# Fitting a nanobody to a heme-binding protein

The target, a heme-binding protein, presents a site where hydrophobic side chains from helices and loops lie beside a glycine-rich stretch of backbone. The chemical problem is to cover nonpolar surface without leaving nearby polar groups buried and unpaired. The structures here are computed, and every outcome is a prediction about binding rather than a measurement.

Target sequence: MRKIITHEAAFAALEAGAKKAREICEPSSLAIVDAGGNLLAFMRVDDAALATGDIAEGKAYTALALRSPTSNWLEIVQPGGALFGLEALGGKKPFVVFGGGLPVVTDGKVIGGVGVSGGPVDADVAIATAMTEALQISLA

Starting nanobody: QLQLVESGGGLVQAGGSMRLSCAASGSIISKVGGWHRQAPGKQRELVAAIIGDVLGYMDSVKGRFTISRDNTKNTVYLQMNSLKVEDTAVYYCARLILGKKSKSYWGQGTQVTVSS

Here is the predicted structure of the unmutated complex.
């Protein structure tokens, strides 16, 4: 039986991510996609740049679609790398191939993705991690 | 280390089919790979990728090309159906070993020529 990210769990995750973004002073956009890759929930924290929204959503989608943290791809997609050009294989949207996207995994299955954009990649990952931890608690 | 041997290229009429193979030597099984192509006067482009069980394709080849992997032979394939003249290119296999320091490996390239 596959669990579903409910809107209640998604809002709790957005609140956890926003709290983490404030704690580390990195205004960010936060996105959550469901198992089908559709946007389930989104928040742009005050003062986050407008461009961070599409990027956060792209990270959430990519983490779901490739079943992996988006940080895994950065070195591989450089010129000369085996997956140079991977972004273009995303179909409707390019894949986002740098850190800040994390798959939401339950019982060994990817059921969605989260994505964060706003600050340095390590800050994006920290905020995304807080979101996935909140989701795990909500879905337990 | 990984050494790649590409095979399967050649001349084919439009509408035809061809399968490219990319066998990797050595004991390490690579679960990540891709096929790139470079037509005359154009930049090399990623045509298809296989990442574990996830498959990706550029739009112009979807429905016609299929990437697959046989771990028992440590080989990645590209099945190309309904070939068009614009598919003419040198095709390069790339394989990846993921780890603390990921490493990419490339084949020498194989010519695919589609005649009208």
């Amino acid at each position: 039986m596959r669990k579903i990210i409910t809107h209640e769990a998604a809002f709790a995750a957005l609140e956890a991510g926003a709290k983490k973004a404030r704690e580390i002073c990195e205004p960010s956009s936060l996105a959550i996609v469901d198992a089908g890759g559709n946007l389930l929930a989104f928040m742009r924290v005050d003062d986050a740049a407008l461009a961070t929204g599409d990027i956060a959503e792209g990270k959430a989608y990519t983490a779901l679609a490739l079943r992996s943290p988006t940080s895994n791809w950065l070195e591989i997609v450089q010129p000369g790398g085996a997956l140079f050009g991977l972004e273009a294989l995303g179909g409707k949207k390019p894949f986002v191939v740098f850190g800040g996207g994390l798959p939401v995994v339950t019982d060994g299955k990817v059921i969605g993705g989260v994505g964060v954009s706003g600050g340095p990649v390590d800050a994006d990952v920290a905020i995304a991690t807080a979101m996935t931890e909140a989701l795990q608690i909500s879905l337990a | 280390q990984l050494q790649l041997v590409e095979s399967g290229g050649g001349l084919v009429q439009a509408g035809g089919s061809m399968r490219l193979s990319c066998a990797a030597s050595g004991s390490i099984i690579s679960k990540v790979g891709g096929w790139h192509r470079q037509a005359p006067g154009k930049q090399r482009e990623l045509v298809a990728a296989i990442i574990g069980d996830v498959l990706g394709y550029m739009d112009s080849v979807k429905g016609r090309f299929t990437i697959s992997r046989d771990n028992t032979k440590n080989t990645v394939y590209l099945q190309m159906n309904s070939l068009k003249v614009e598919d003419t290119a040198v095709y390069y296999c790339a394989r990846l070993i993921l780890g603390k320091k990921s490493k990419s490996y490339w084949g020498q390239g194989t010519q695919v020529t589609v005649s009208s």

Residues are numbered sequentially along each chain, not by an antibody scheme. Each trial is made from, and compared with, the reference, meaning the best design so far.

## Trial 1: V32N and S104R

Pairing V32N in CDR1 with S104R in CDR3 gives a large predicted loss. In the reference, V32 rests against target L83, while S104 lies against target G81 and A82 and hydrogen-bonds to the A82 backbone. The variant cannot be placed reliably on the target. A polar amide beside leucine or a long arginine beside the loop could be responsible.

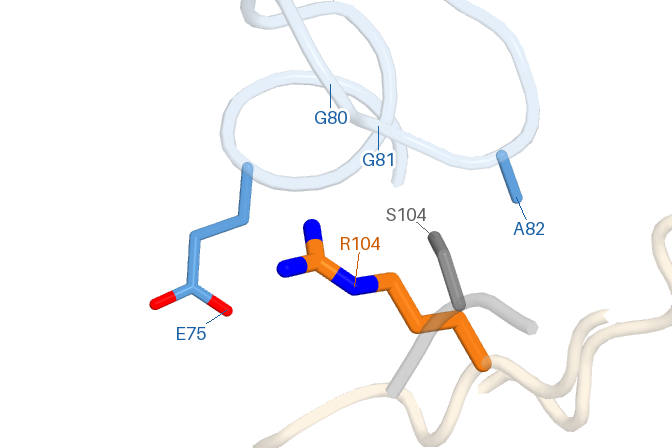
Binder S104R near target E75, G80, G81 and A82, with the old side chain gray, the new one orange and the target residues blue. Only one of the repeated predictions is pictured each time, with dashes for its possible hydrogen bonds; only those that persist from model to model count as bonds in the text.

## Trial 2: Y57W

With Y57W in CDR2, computed binding goes down. The tyrosine only grazes target L89, and the tryptophan variant has no dependable binding geometry, so the contacts leave the loss unexplained.

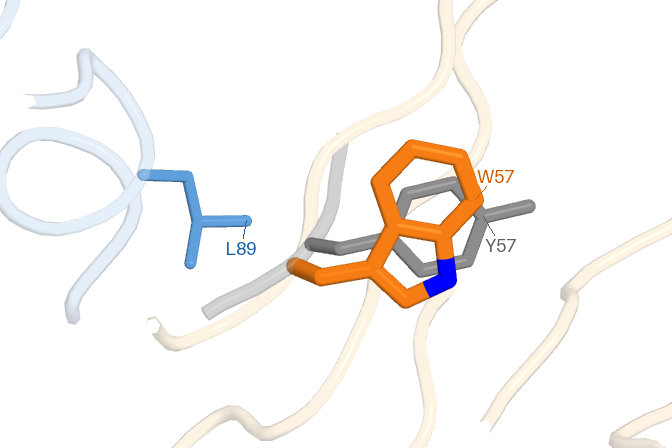
Binder Y57W near target L89.

## Trial 3: A94W

The CDR3 replacement A94W is expected to hurt greatly. The alanine methyl sits against target A82, but with tryptophan the modelled complex becomes uncertain. The two fused rings may exceed the room available beside the loop.

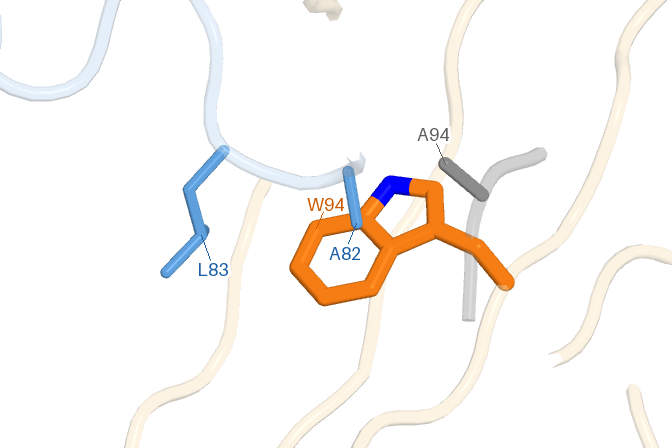
Binder A94W with target A82 and L83.

## Trial 4: I51W and S104W

Computed binding falls sharply when I51W in CDR2 accompanies S104W. Binder I51 normally nestles among target W73, L83 and L86, a hydrophobic cluster well suited to isoleucine. No trustworthy arrangement emerges for the variant. Either tryptophan could crowd the interface, and S104W also removes the serine hydroxyl.

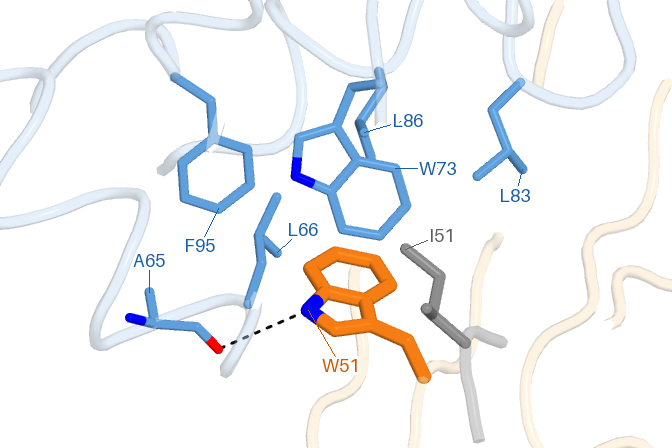
Binder I51W among target A65, L66, W73, L83, L86 and F95.

## Trial 5: A94F

A94F leaves computed binding about level, and the reference stands. Phenylalanine keeps the contact with target A82 and reaches L83. Binder L96, S102 and W106 gain contacts, but V32 and I51 lose target L83, and L46 loses target G85. A single ring apparently fits here, with gains and losses that may cancel.

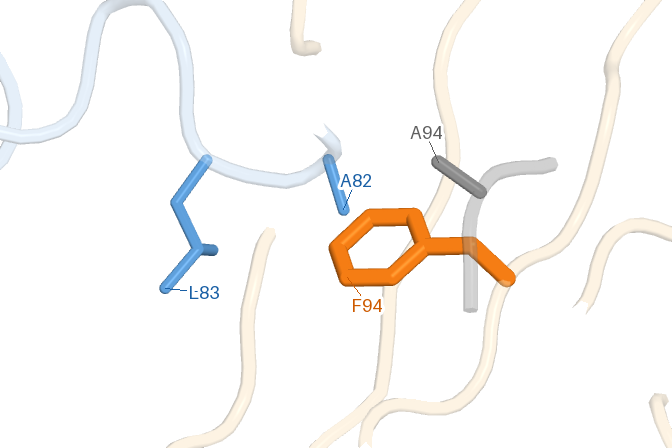
Binder A94F beside target A82 and L83.

## Trial 6: V32T and S104R

Together, V32T and S104R bring a large predicted loss. The complex is too uncertain to show whether the old contacts with target G81, A82 and L83 survive. Threonine closely preserves valine's shape, so suspicion falls on the arginine shared with trial 1, although neither trial isolates it.

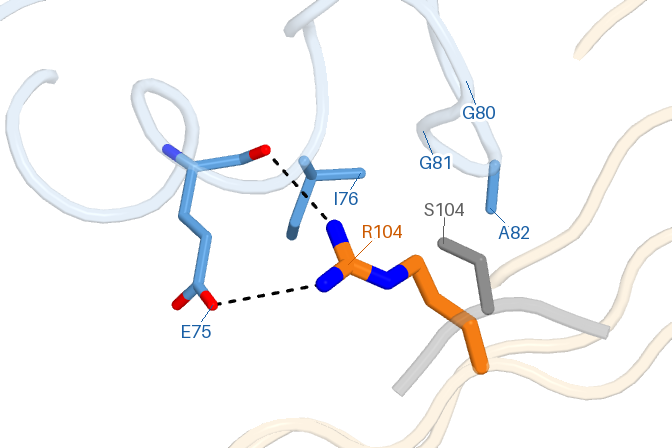
Binder S104R with target E75, I76, G80, G81 and A82.

## Trial 7: G56L

G56L in CDR2 brings a large predicted gain. Glycine, lacking a side chain, hardly reaches target L89, whereas leucine lies against both L89 and F95. Burying these nonpolar groups under a matching hydrocarbon probably accounts for the improvement. This variant becomes the reference.

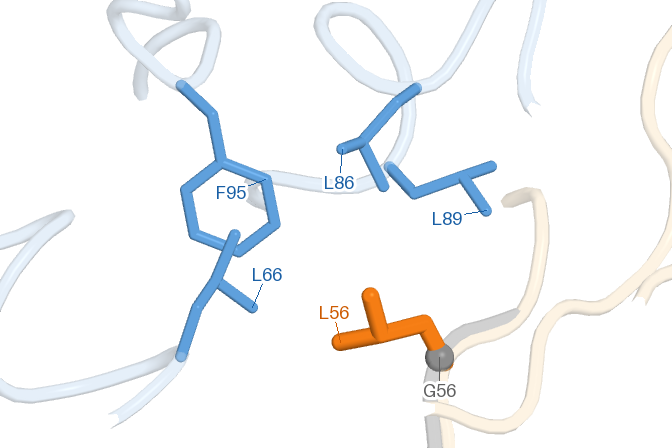
Binder G56L among target L66, L86, L89 and F95.

## Trial 8: A49Y

A49Y, also in CDR2, is expected to hurt. Alanine only brushes target L83 and L89, while tyrosine presses against L83. Although other contacts form, binder V32 loses target L83, L46 loses target L86, and I51 loses the contact it has with target L66 in the current reference. The ring seems to unsettle neighbors that already fit.

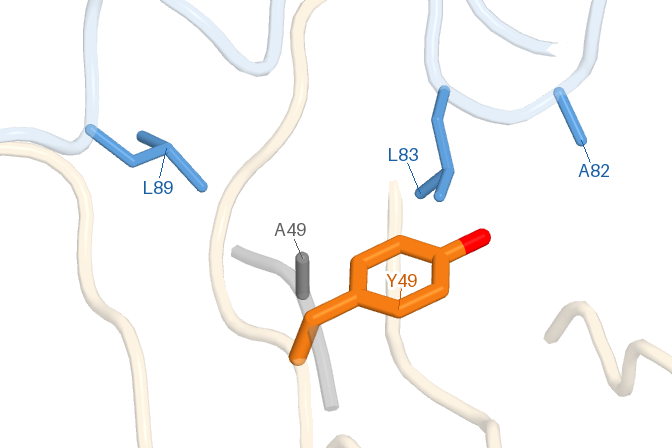
Binder A49Y near target A82, L83 and L89.

## Trial 9: S104I

With S104I alone, computed binding goes down steeply. Isoleucine still touches target G81 and A82, but the hydrogen bond to the A82 backbone disappears, and binder W106 no longer lies snugly against target G80. This suggests that the loop needs a small polar partner here, in keeping with the paired trials containing arginine or tryptophan.

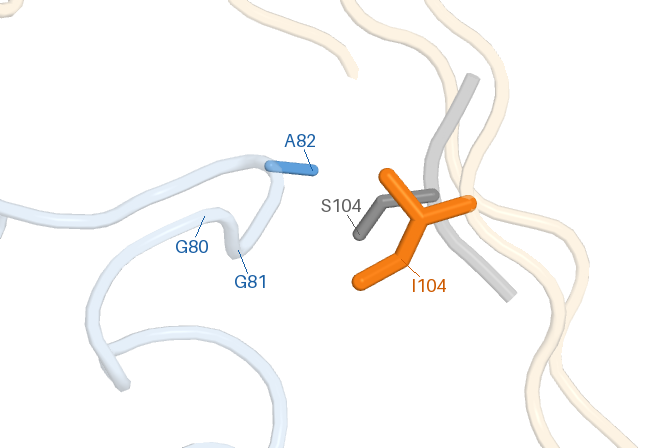
Binder S104I beside target G80, G81 and A82.

## Trial 10: V54L

The CDR2 replacement V54L makes little predicted difference and is not kept. Valine contacts target R67, whereas leucine meets target L66, which binder I51 gives up. The longer side chain appears merely to redistribute the packing.

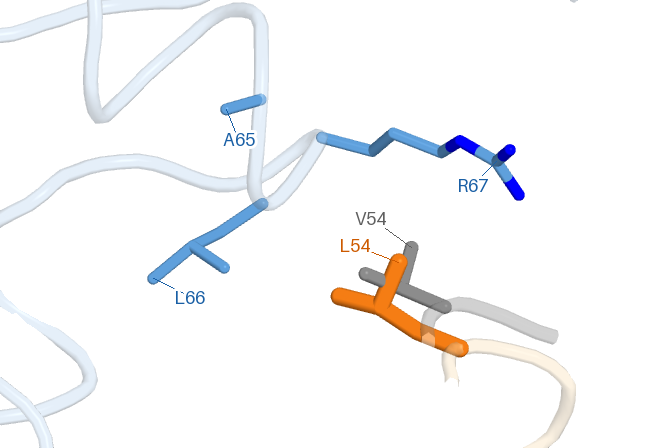
Binder V54L with target A65, L66 and R67.

## Trial 11: I51V and Y57W

Combining I51V with Y57W produces a predicted loss. Isoleucine spans target L66, W73, L83 and L86, but the shorter valine retains only W73, though binder L56 picks up L66. Binder W57, like the tyrosine, scarcely meets target L89. Reduced hydrophobic coverage is a plausible cause, yet Y57W is unfavorable alone in trial 2 and may contribute.

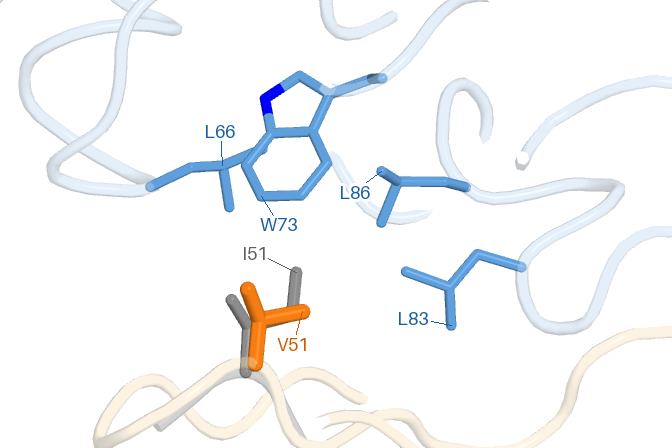
Binder I51V among target L66, W73, L83 and L86.

## Trial 12: G52N and K100D

Computed binding goes up with G52N in CDR2 and K100D in CDR3. Neither position touches the target consistently before or after, so contacts do not explain the gain. Altered loop flexibility or overall charge might matter, but the two replacements cannot be judged separately. Both enter the reference.

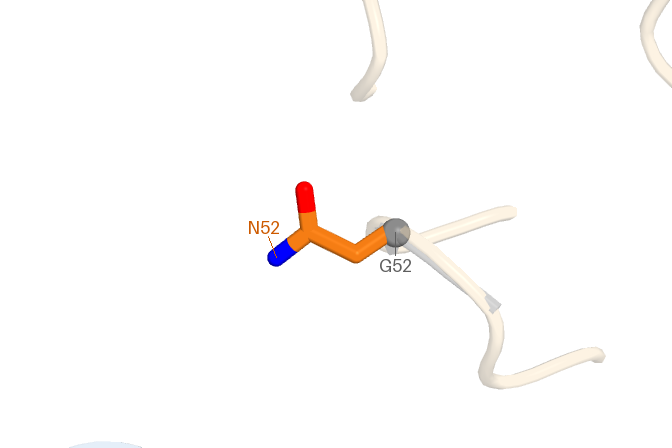
Binder G52N, with no target residue near enough to be drawn.

## Trial 13: L56Y and A94Y

L56Y with A94Y is expected to hurt severely. The reference sets L56 against target L89 and F95, and A94 against target A82, but the variant has no reliable placement. Either tyrosine might crowd its neighbors or bury an unpaired hydroxyl. Since phenylalanine is tolerated at position 94, an aromatic ring there is not a sufficient explanation.

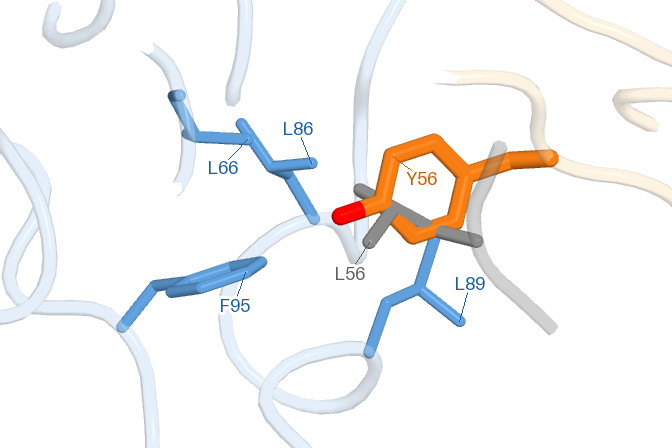
Binder L56Y with target L66, L86, L89 and F95.

## Trial 14: A94G and L96G

The CDR3 pair A94G and L96G yields a predicted gain. The contacts of A94 with target A82 and of L96 with target I76 fade to light touches, and binder I51 loses target L66. Meanwhile, binder L98 settles against I76. The glycines may let CDR3 rearrange to bring this leucine into place, though neither can be credited alone. Both are carried forward.

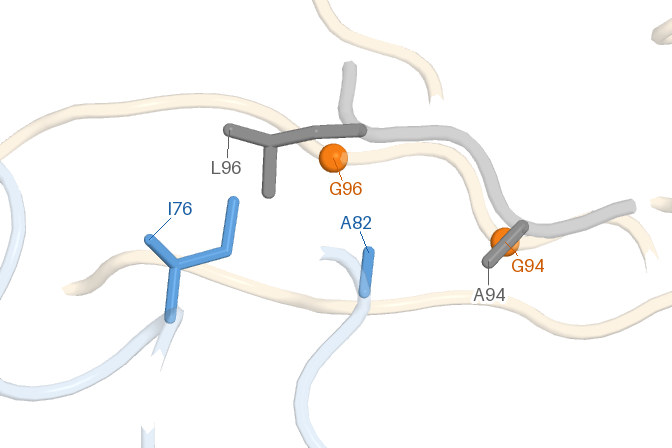
Binder L96G and A94G near target I76 and A82.

## Trial 15: S102P

S102P in CDR3 is expected neither to help nor to hurt appreciably. Serine's backbone hydrogen bond to target E75 gives way to a packing contact between proline and the same residue, and binder I51 regains target L66. Proline has no backbone NH to donate, but the added packing may compensate. The reference keeps serine.

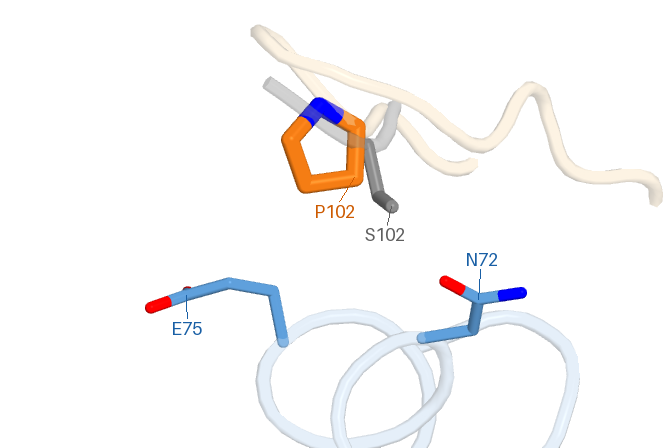
Binder S102P beside target N72 and E75.

## Trial 16: V54I and L98F

After V54I and L98F, computed binding is essentially unchanged. Isoleucine keeps valine's contact with target R67 and adds L66. At binder position 98, phenylalanine retains target W73 but exchanges I76 for N72. These may be comparable ways to cover the surface, or opposing effects that cancel. Neither replacement is adopted.

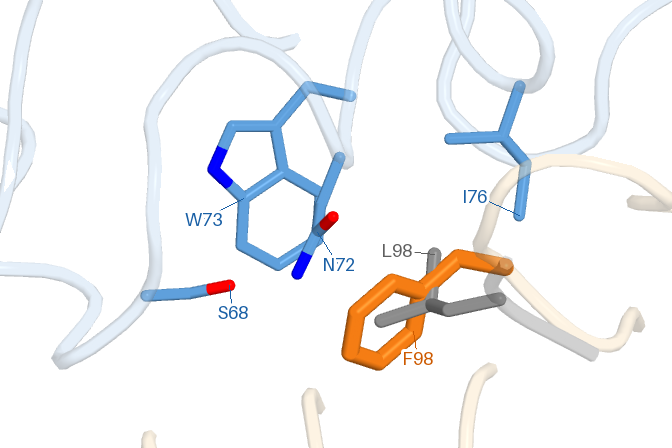
Binder L98F among target S68, N72, W73 and I76.

## The design with G52N, G56L, A94G, L96G and K100D

The best design overall is the reference set in trial 14. It shows a large predicted gain over the start, and its interface is modelled with confidence.

Final sequence: QLQLVESGGGLVQAGGSMRLSCAASGSIISKVGGWHRQAPGKQRELVAAIINDVLLYMDSVKGRFTISRDNTKNTVYLQMNSLKVEDTAVYYCGRGILGDKSKSYWGQGTQVTVSS

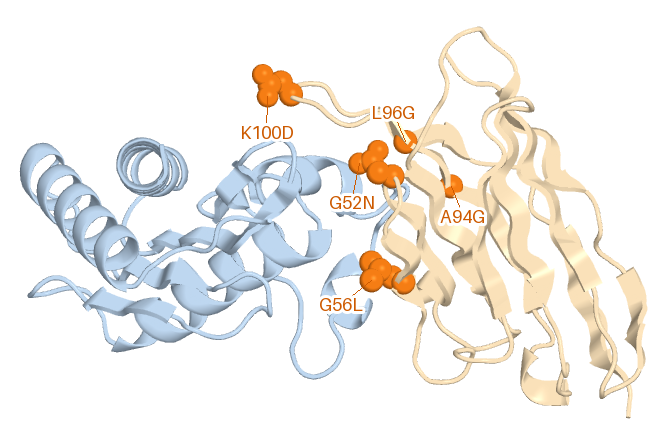
The whole final complex, with the target pale blue, the binder pale orange and side chains that differ from the start as orange spheres.

## What this target wants from a binder

The predictions favor aliphatic side chains across the target's hydrophobic surface. Binder V32 covers target L83, framework L46 meets target L86 and L89, I51 bridges target W73, L83 and L86, and L98 lies on target W73 and I76. Leucine at binder position 56, the clearest single improvement, ends up against target L66, L89 and F95.

Along the target's glycine-rich loop, the models favor hydrogen-bond partners for the backbone. Binder H36 and S104 bond to target A82, and W106 to target G80. Position 104 is best kept small and polar, since every variant lacking its serine shows a large predicted loss. Binder V54, on target R67, and S102, on target E75, are more forgiving.

The predictions also favor two binder pairs, G94 with G96 and N52 with D100, each supported only as a pair. They argue against tryptophan at 57 or 94 and tyrosine at 49 and, less certainly, against resizing I51 or placing tyrosine at 56. Added bulk is expected to help where it reaches uncovered nonpolar surface, and offers little or hurts where it displaces existing contacts.